Target, a bacterial GIY-YIG nuclease family protein: MPSLTKDIEHLFNRLELTEPQPITDLVKTITRKNGELHKSYPSGWKMKNLNDSSLPTGANKGGIYVFWWLNNSTDSREPFHEQKGSLKFTLQGKKITYQGGSDEYQQIEIEISDSWLEKYKNHIPLYVGKSADCILKRIGLHLQINQPKYTGKSTSDQLRRGIERLFYSYPNTTDLIVKHVGYSYINLHGEEDVVNRFYLEDFVIGKLMPLFNIDIER

Starting minibinder: SAERRIIERILSKLEKITKNNPELRREYEELKEQSKTMPFEEAIDKALLLLKKAYETSPEAREYLRR

In silico complex, binder last:
């Protein structure tokens, strides 16, 4: 029998070999002619349209994606150090259980310290997700670039709210995201990819232990 | 370990996918017990095969997996 694990490991290797790219590839600045912020785009940024020819190949297709805190400059870690001392915060997520019929929740305490940061020699994995049909749409929902808003859907809010909570004293979360956050993805968008895409998401989460994946779903 | 995290995440989702189909539920329970002592690659292969079987034989599983 061919090894199905080898196939999944091959897909994971494709994802690892995909160098994370800055969110700037996916957004553009927008202001009014007089330089003031546009009311529809209070961050000063907007997501590029799906038909924008400058978008990376496959952004309008399904697959697996990862958000990263990039380590591409000497000041990449400054926002962490501007939070005085060790930063602790608590996430609430549904507990992984093998028992049907009952929901259990857990509190996950995360401590961001100098020793924690030093574990990451390169980019820090923030969040892993999947899309059946359009990665760019999911990126937009997670990052809330056009305008920050609470959606009421916990999985759509986890990354943006996590960054806001981690950097609660910073005045413009979207500027942090545009400056420091990157993405990588591989496309898996055919009928033959459904099971592998579902499985690969958990495989990648288990391998990377991204900071903000706290729910068992997605 | 990464291996244990991956298996536990997949088993949690397989429990939900298989619970309403007696044959799939039985295979899930057997896999759950065996995975405690079997090699990682074997456990992952069996879990993926069970996901594929559930996808092919259960409309409920197909809906869940397409999300």
């Amino acid at each position: 029998m061919p090894s199905l694990t080898k196939d999944i490991e091959h897909l994971f290797n494709r994802l690892e070999l995909t160098e994370p790219q800055p969110i700037t590839d996916l957004v553009k600045t927008i202001t009014r002619k007089n330089g003031e912020l546009h009311k529809s785009y209070p961050s000063g940024w907007k997501m590029k349209n799906l038909n924008d020819s400058s978008l990376p190949t496959g952004a309008n297709k399904g697959g697996i994606y990862v958000f990263w805190w990039l380590n591409n400059s000497t000041d990449s870690r400054e926002p962490f150090h501007e939070q005085k001392g060790s930063l602790k915060f608590t996430l609430q997520g549904k507990k992984i259980t093998y028992q049907g019929g009952s929901d259990e929740y857990q509190q996950i305490e995360i401590e961001i310290s100098d020793s924690w940061l030093e574990k990451y020699k390169n980019h820090i994995p923030l969040y892993v997700g999947k899309s059946a049909d359009c990665i760019l749409k999911r990126i937009g929902l997670h990052l809330q670039i056009n305008q920050p808003k609470y959606t009421g859907k916990s999985t759509s809010d986890q990354l943006r709210r996590g960054i806001e909570r981690l950097f609660y004293s910073y005045p413009n979360t979207t500027d942090l995201i545009v400056k420091h956050v990157g993405y990588s993805y591989i496309n898996l968008h055919g009928e033959e990819d459904v099971v592998n895409r579902f499985y690969l998401e958990d495989f990648v989460i288990g391998k990377l232990m991204p900071l903000f994946n706290i729910d068992i779903e997605r | 370990s990464a291996e244990r995290r991956i298996i536990e995440r997949i088993l949690s989702k397989l429990e939900k996918i298989t619970k309403n189909n007696p044959e799939l539920r039985r295979e899930y329970e057997e896999l759950k017990e065996q995975s405690k002592t079997m090699p990682f690659e074997e456990a992952i292969d069996k879990a993926l095969l069970l996901l594929k079987k559930a996808y092919e034989t259960s409309p409920e599983a197909r809906e869940y997996l397409r999300r």

All structures and shifts in binding described here were computed, not measured.

## Trial 1: Ser58

With aspartate in place of Ser58, in a binder loop, the design ranked higher and became the baseline. Neither residue made a steady contact with the target, so the contacts did not explain the gain.

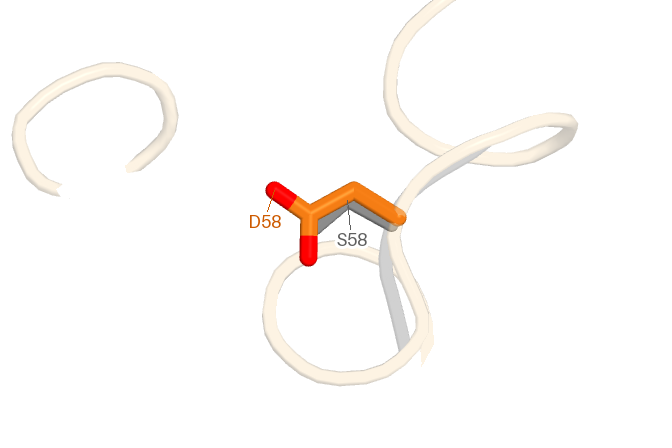
Aspartate (orange) in place of Ser58 (gray), with the old binder overlaid on the new pose and no target residue (otherwise blue) near enough to draw. Here and below, any dashes link polar atoms that lie close in one sampled model; the text counts only contacts that most of the models share.

## Trial 2: Glu56

Lysine in place of Glu56, in binder helix 3, left predicted affinity about the same. Neither side chain steadily engaged the target, although the pose shifted and binder Ala2 lost contact with target Lys207. Glu56 was retained.

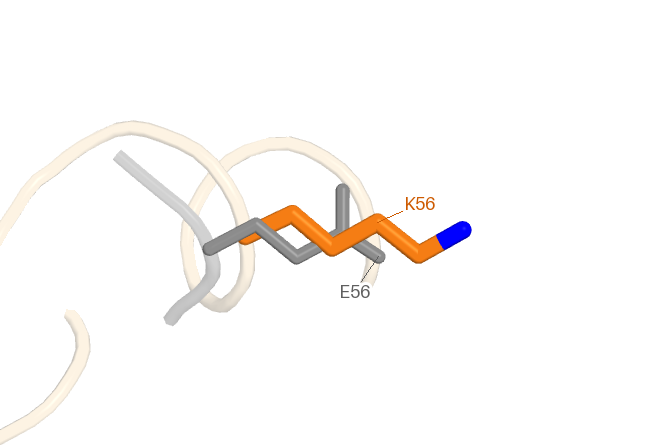
Lysine in place of Glu56, with no target residue near enough to draw.

## Trial 3: Leu65

Phenylalanine in place of Leu65, in binder helix 4, underperformed in silico and was dropped. Leucine had rested against target Phe198, and the larger ring also reached Val194 and Val195. Binder Lys13 gained a hydrogen bond to the Phe198 backbone, but binder Glu41 lost its backbone hydrogen bond to target Thr5, and binder Arg66 left Val194. These losses may have outweighed the added packing.

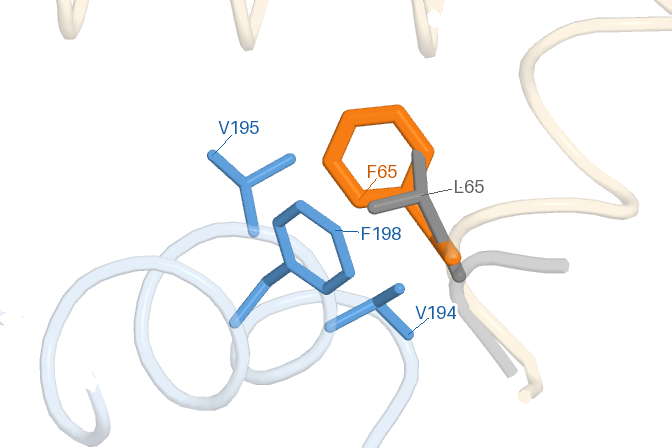
Phenylalanine in place of Leu65, beside target Val194, Val195 and Phe198.

## Trial 4: Lys13

With methionine in place of Lys13, in binder helix 1, predicted affinity was far lower. Lysine had lain against target Phe198 and Asp202 while forming salt bridges with Glu201 and Asp202. Uncharged methionine kept only the Phe198 contact, suggesting that this acidic patch needed a positive partner. Binder Ile17 and Leu51 also came away from Phe198, and Ala2 from target Lys207. Lysine stayed.

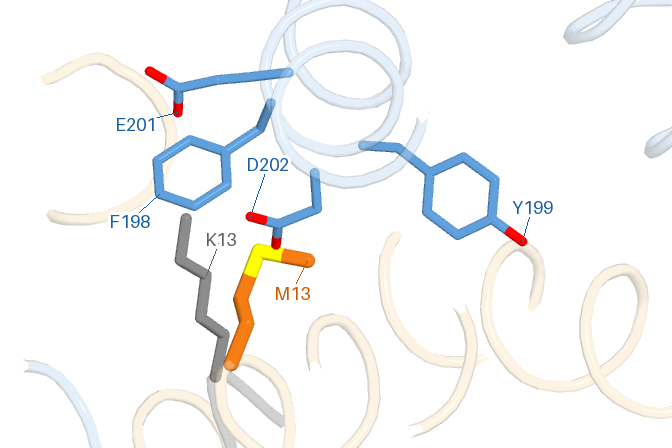
Methionine in place of Lys13, with target Phe198, Tyr199, Glu201 and Asp202.

## Trial 5: Glu8

Methionine in place of Glu8, in binder helix 1, ranked about level with the baseline and was not adopted. Glutamate had only grazed target Ile96, and methionine found no steady partner. Binder Lys13 stopped packing against target Asp202 but kept its salt bridges.

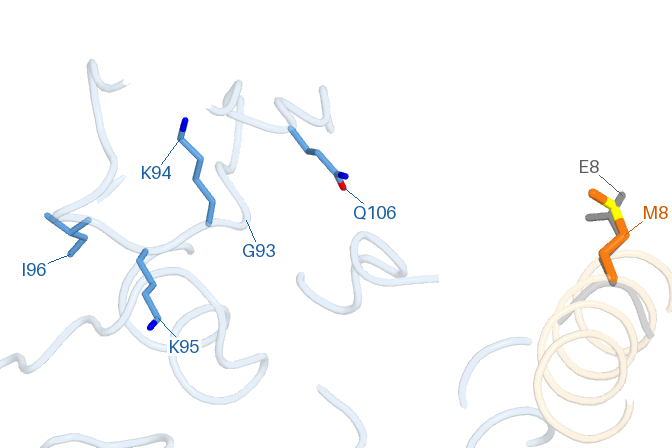
Methionine in place of Glu8, near target Lys94, Lys95 and Ile96.

## Trial 6: Glu41

Valine in place of Glu41, in binder helix 3, made little difference to the modelled interaction. Glutamate had hydrogen-bonded to target Ser3 and, through its backbone, to Thr5, against which it also packed. Valine merely brushed Thr5, while binder Glu15 gained contact with target Tyr98. The lost bonds appeared dispensable or compensated, and the baseline stood.

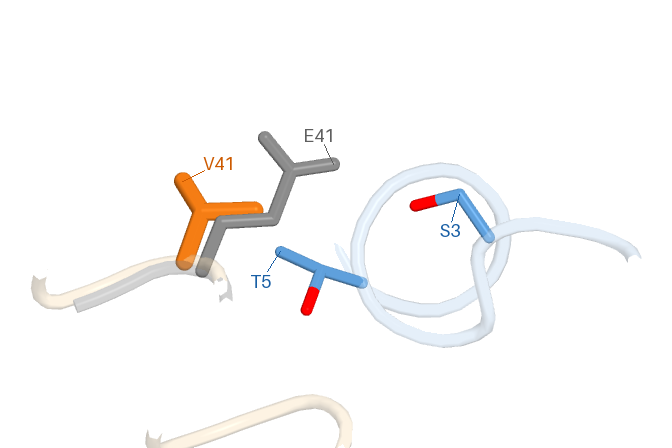
Valine in place of Glu41, beside target Ser3 and Thr5.

## Trial 7: Glu15

The design with tyrosine in place of Glu15, in helix 1, was expected to be a weaker binder and was set aside. Glutamate had no steady contact, whereas tyrosine lay against target Tyr98, Gln99 and Gly100. Binder Ala2 lost target Lys207, but that had been tolerated in trial 2, leaving the decline without a clear explanation.

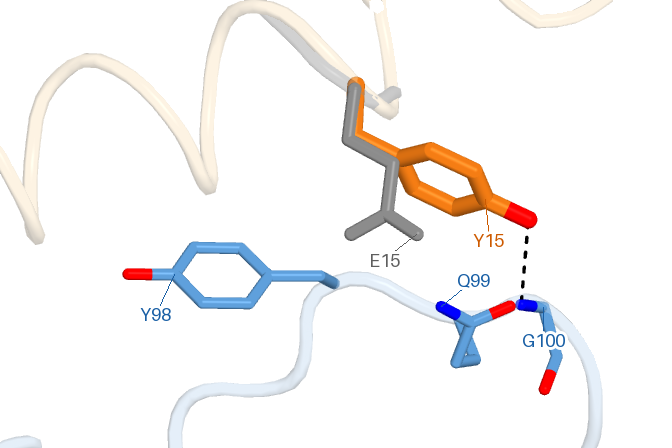
Tyrosine in place of Glu15, near target Tyr98, Gln99 and Gly100, with the old binder overlaid on the new pose.

## Trial 8: Ile6

With phenylalanine in place of Ile6, in binder helix 1, the modelled interaction got weaker. Isoleucine had fitted against target Phe203, Gly206 and Lys207. The ring kept Phe203 but traded the others for target Ile8, Tyr199 and Asp202, while binder Ile44 lost its packing against target Thr5 and Tyr199. The extra bulk probably crowded that neighbor, and Ile6 was kept.

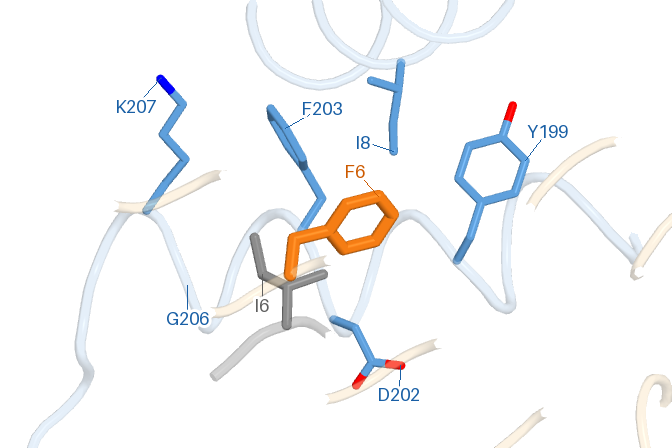
Phenylalanine in place of Ile6, among target Ile8, Tyr199, Asp202, Phe203, Gly206 and Lys207.

## Trial 9: Arg66

Lysine in place of Arg66, in binder helix 4, performed much like the baseline in silico and was not retained. It preserved contact with target Val194 but lost the salt bridge to Glu191, which therefore seemed to contribute little.

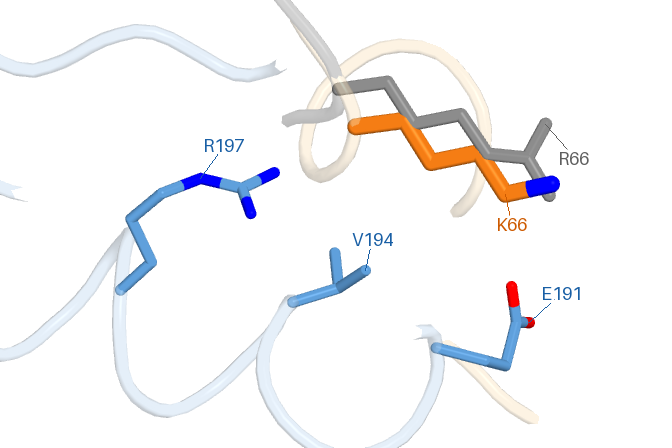
Lysine in place of Arg66, with target Glu191, Val194 and Arg197.

## Trial 10: Ile44

Serine in place of Ile44, in binder helix 3, outperformed the baseline in silico by a wide margin. Isoleucine had packed against target Thr5 and Tyr199, with a hydrogen bond from its backbone to Tyr199. Serine stayed against Thr5 and hydrogen-bonded to both residues, so a small polar side chain plausibly suited their hydroxyl groups better.

Nearby, binder Phe40 gained contact with target Phe203, and the backbone hydrogen bond to Thr5 passed from binder Glu41 to Asp45, adjustments that may also have helped. Ser44 joined Asp58 in the baseline.

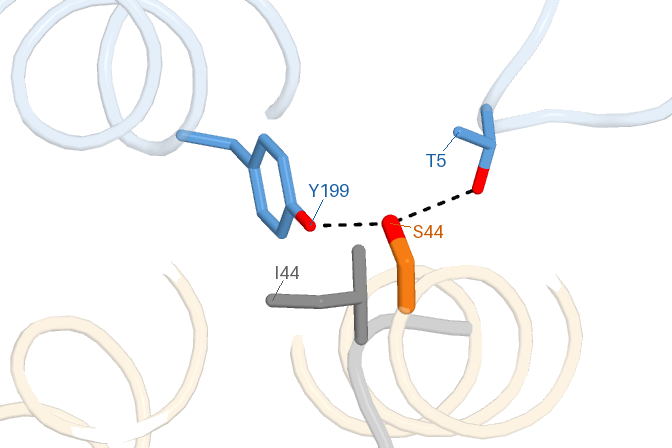
Serine in place of Ile44, beside target Thr5 and Tyr199.

## Trial 11: Leu65

On the Ser44 baseline, phenylalanine in place of Leu65 left the ranking essentially unchanged. The ring again added target Val194 and Val195 to Phe198. Binder Tyr55 gained packing against target Glu191, and the binder's Arg67 backbone bonded to target Lys130, while binder Tyr64 left Phe198 and Arg66 left Val194. The contrast with trial 3 suggested that the ring's cost depended on the surrounding interface. Leucine remained.

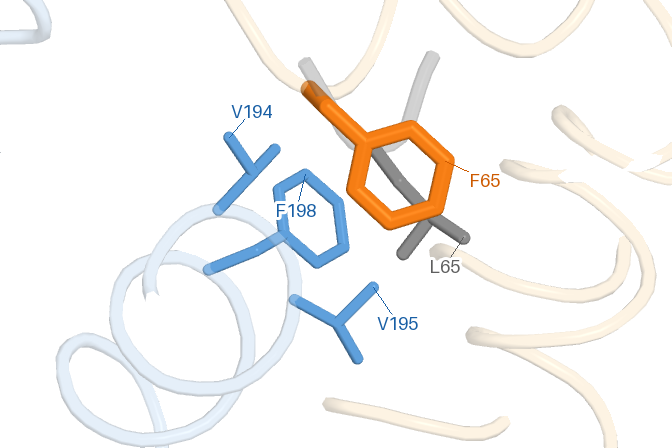
Phenylalanine in place of Leu65, with target Val194, Val195 and Phe198.

## Trial 12: Glu41

With arginine in place of Glu41, predicted affinity hardly moved. The charge reversal kept the packing against target Thr5 and exchanged the Ser3 hydrogen bond for a salt bridge with target Glu9. Together with the valine result, this suggested a permissive position. The change was not kept.

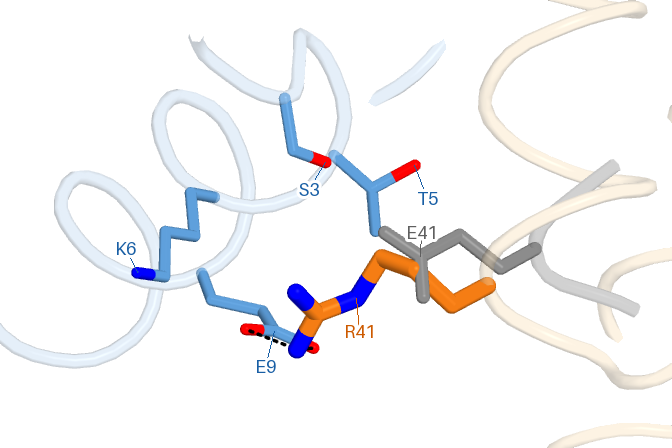
Arginine in place of Glu41, near target Ser3, Thr5, Lys6 and Glu9.

## Trial 13: Tyr28

Isoleucine in place of Tyr28, in binder helix 2, ranked alongside the baseline and did not replace it. Neither residue held a steady target contact. Binder Ala2 and Ile17 parted from target Lys207 and Phe198, respectively, without evident cost.

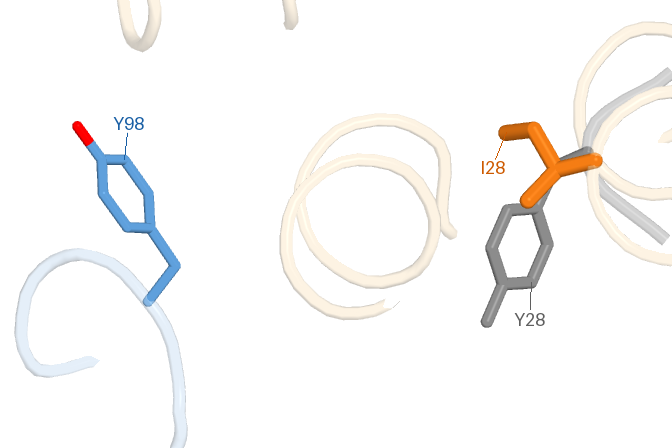
Isoleucine in place of Tyr28, with target Tyr98.

## Trial 14: Arg66

Alanine in place of Arg66 left the modelled interaction about as strong as before. The salt bridge to target Glu191 disappeared, and alanine only skimmed target Ala132, Val194 and Arg197, while binder Tyr55 gained packing against Glu191. As in trial 9, the bridge looked expendable, though Arg66 stayed in the baseline.

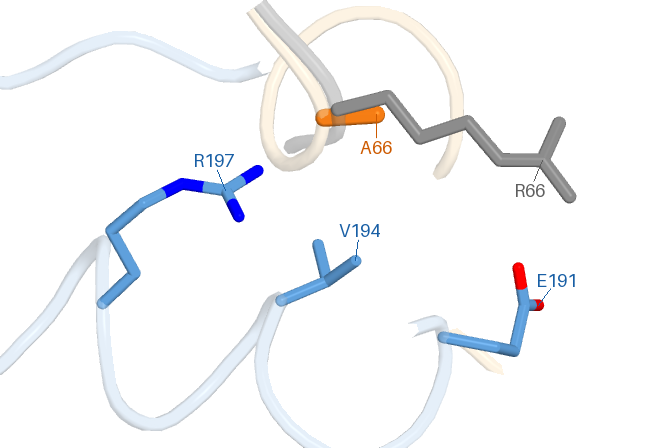
Alanine in place of Arg66, beside target Glu191, Val194 and Arg197.

## Trial 15: Lys52

With tyrosine in place of Lys52, in helix 3, the design was expected to bind about equally well. Tyrosine kept lysine's contact with target Val195, reached Leu4 and hydrogen-bonded to Asn196. These additions brought no evident benefit, and the change was not carried forward.

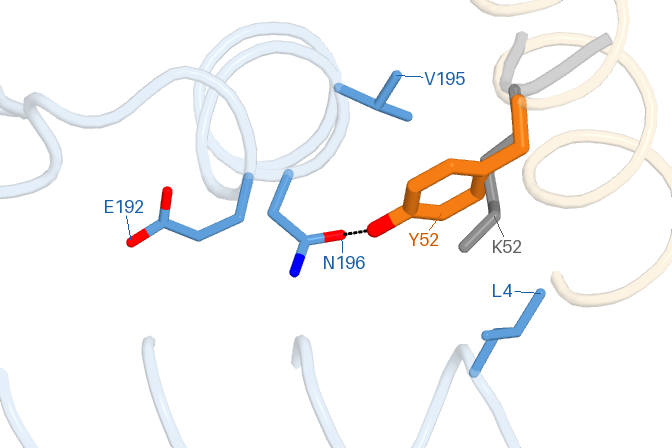
Tyrosine in place of Lys52, among target Leu4, Glu192, Val195 and Asn196.

## Trial 16: Arg5

Leucine in place of Arg5, in binder helix 1, roughly matched the baseline in silico and was not adopted. It still lay against target Gly206 and Met209, but could not supply arginine's hydrogen bond to the Gly206 backbone. Binder Arg9 also lost its salt bridge with target Asp215, and Ala2 its contact with target Lys207.

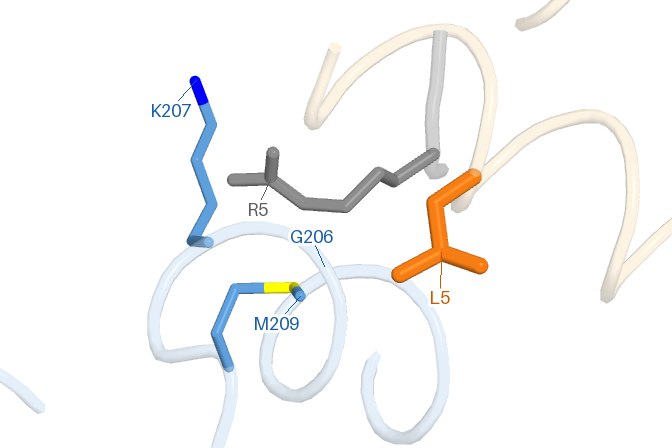
Leucine in place of Arg5, with target Gly206, Lys207 and Met209.

## Trial 17: Arg5

Lysine in place of Arg5 had no appreciable effect on predicted affinity. It gave up target Gly206 and Met209 for a hydrogen bond to the backbone of target Glu217, and binder Ala2 again left target Lys207. Position 5 apparently accommodated several arrangements, and arginine was retained.

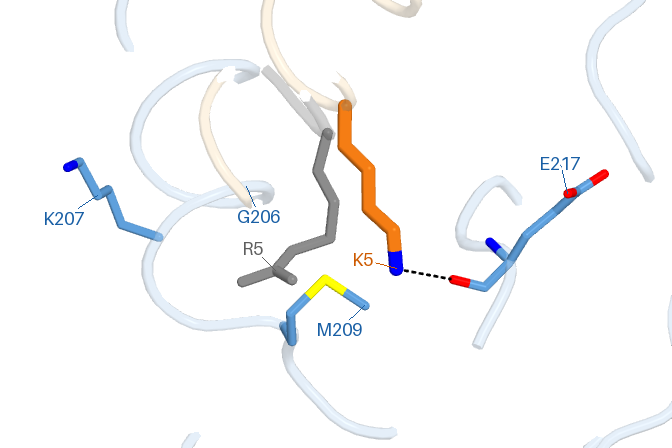
Lysine in place of Arg5, near target Gly206, Lys207, Met209 and Glu217.

## Resulting design

The best design came from trial 10, with aspartate in place of Ser58 and serine in place of Ile44. It ranked far higher than the start, and its interface was predicted with confidence.

Final sequence: SAERRIIERILSKLEKITKNNPELRREYEELKEQSKTMPFEEASDKALLLLKKAYETDPEAREYLRR

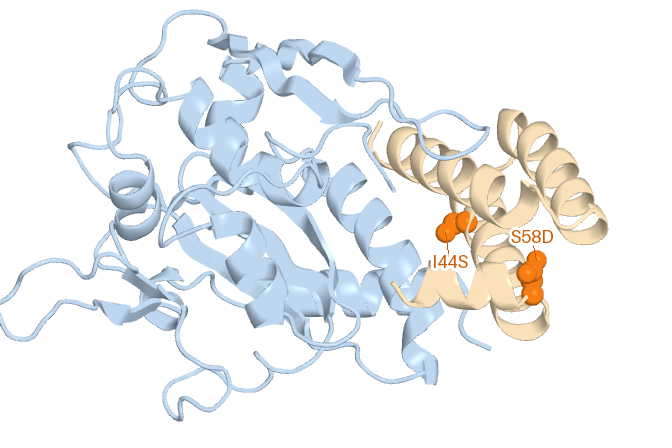
The final complex, with the target pale blue, the binder pale orange and the Ser44 and Asp58 side chains as orange spheres.

The predictions favored a positive side chain at binder position 13, facing target Glu201 and Asp202, and a small hydrogen-bonding one at 44, facing target Thr5 and Tyr199. They also preferred isoleucine to phenylalanine at 6 and, for unclear reasons, aspartate to serine at 58.

Around these positions, binder Ile10, Leu48, Leu51 and Tyr55 covered a largely hydrophobic surface including target Leu4, Val195, Phe198 and Tyr199. Binder Arg9 paired with target Asp202 and Asp215, and binder Asp45 hydrogen-bonded to target Leu4 and Thr5. None of these binder residues was varied, so their importance was only inferred.

Binder positions 5, 41, 52 and 66 tolerated the changes tried. The predictions argued against removing the charge at 13 or adding aromatic bulk merely to reach more of the target, since rings at 6, 15, 52 and 65 ranked lower or at best level.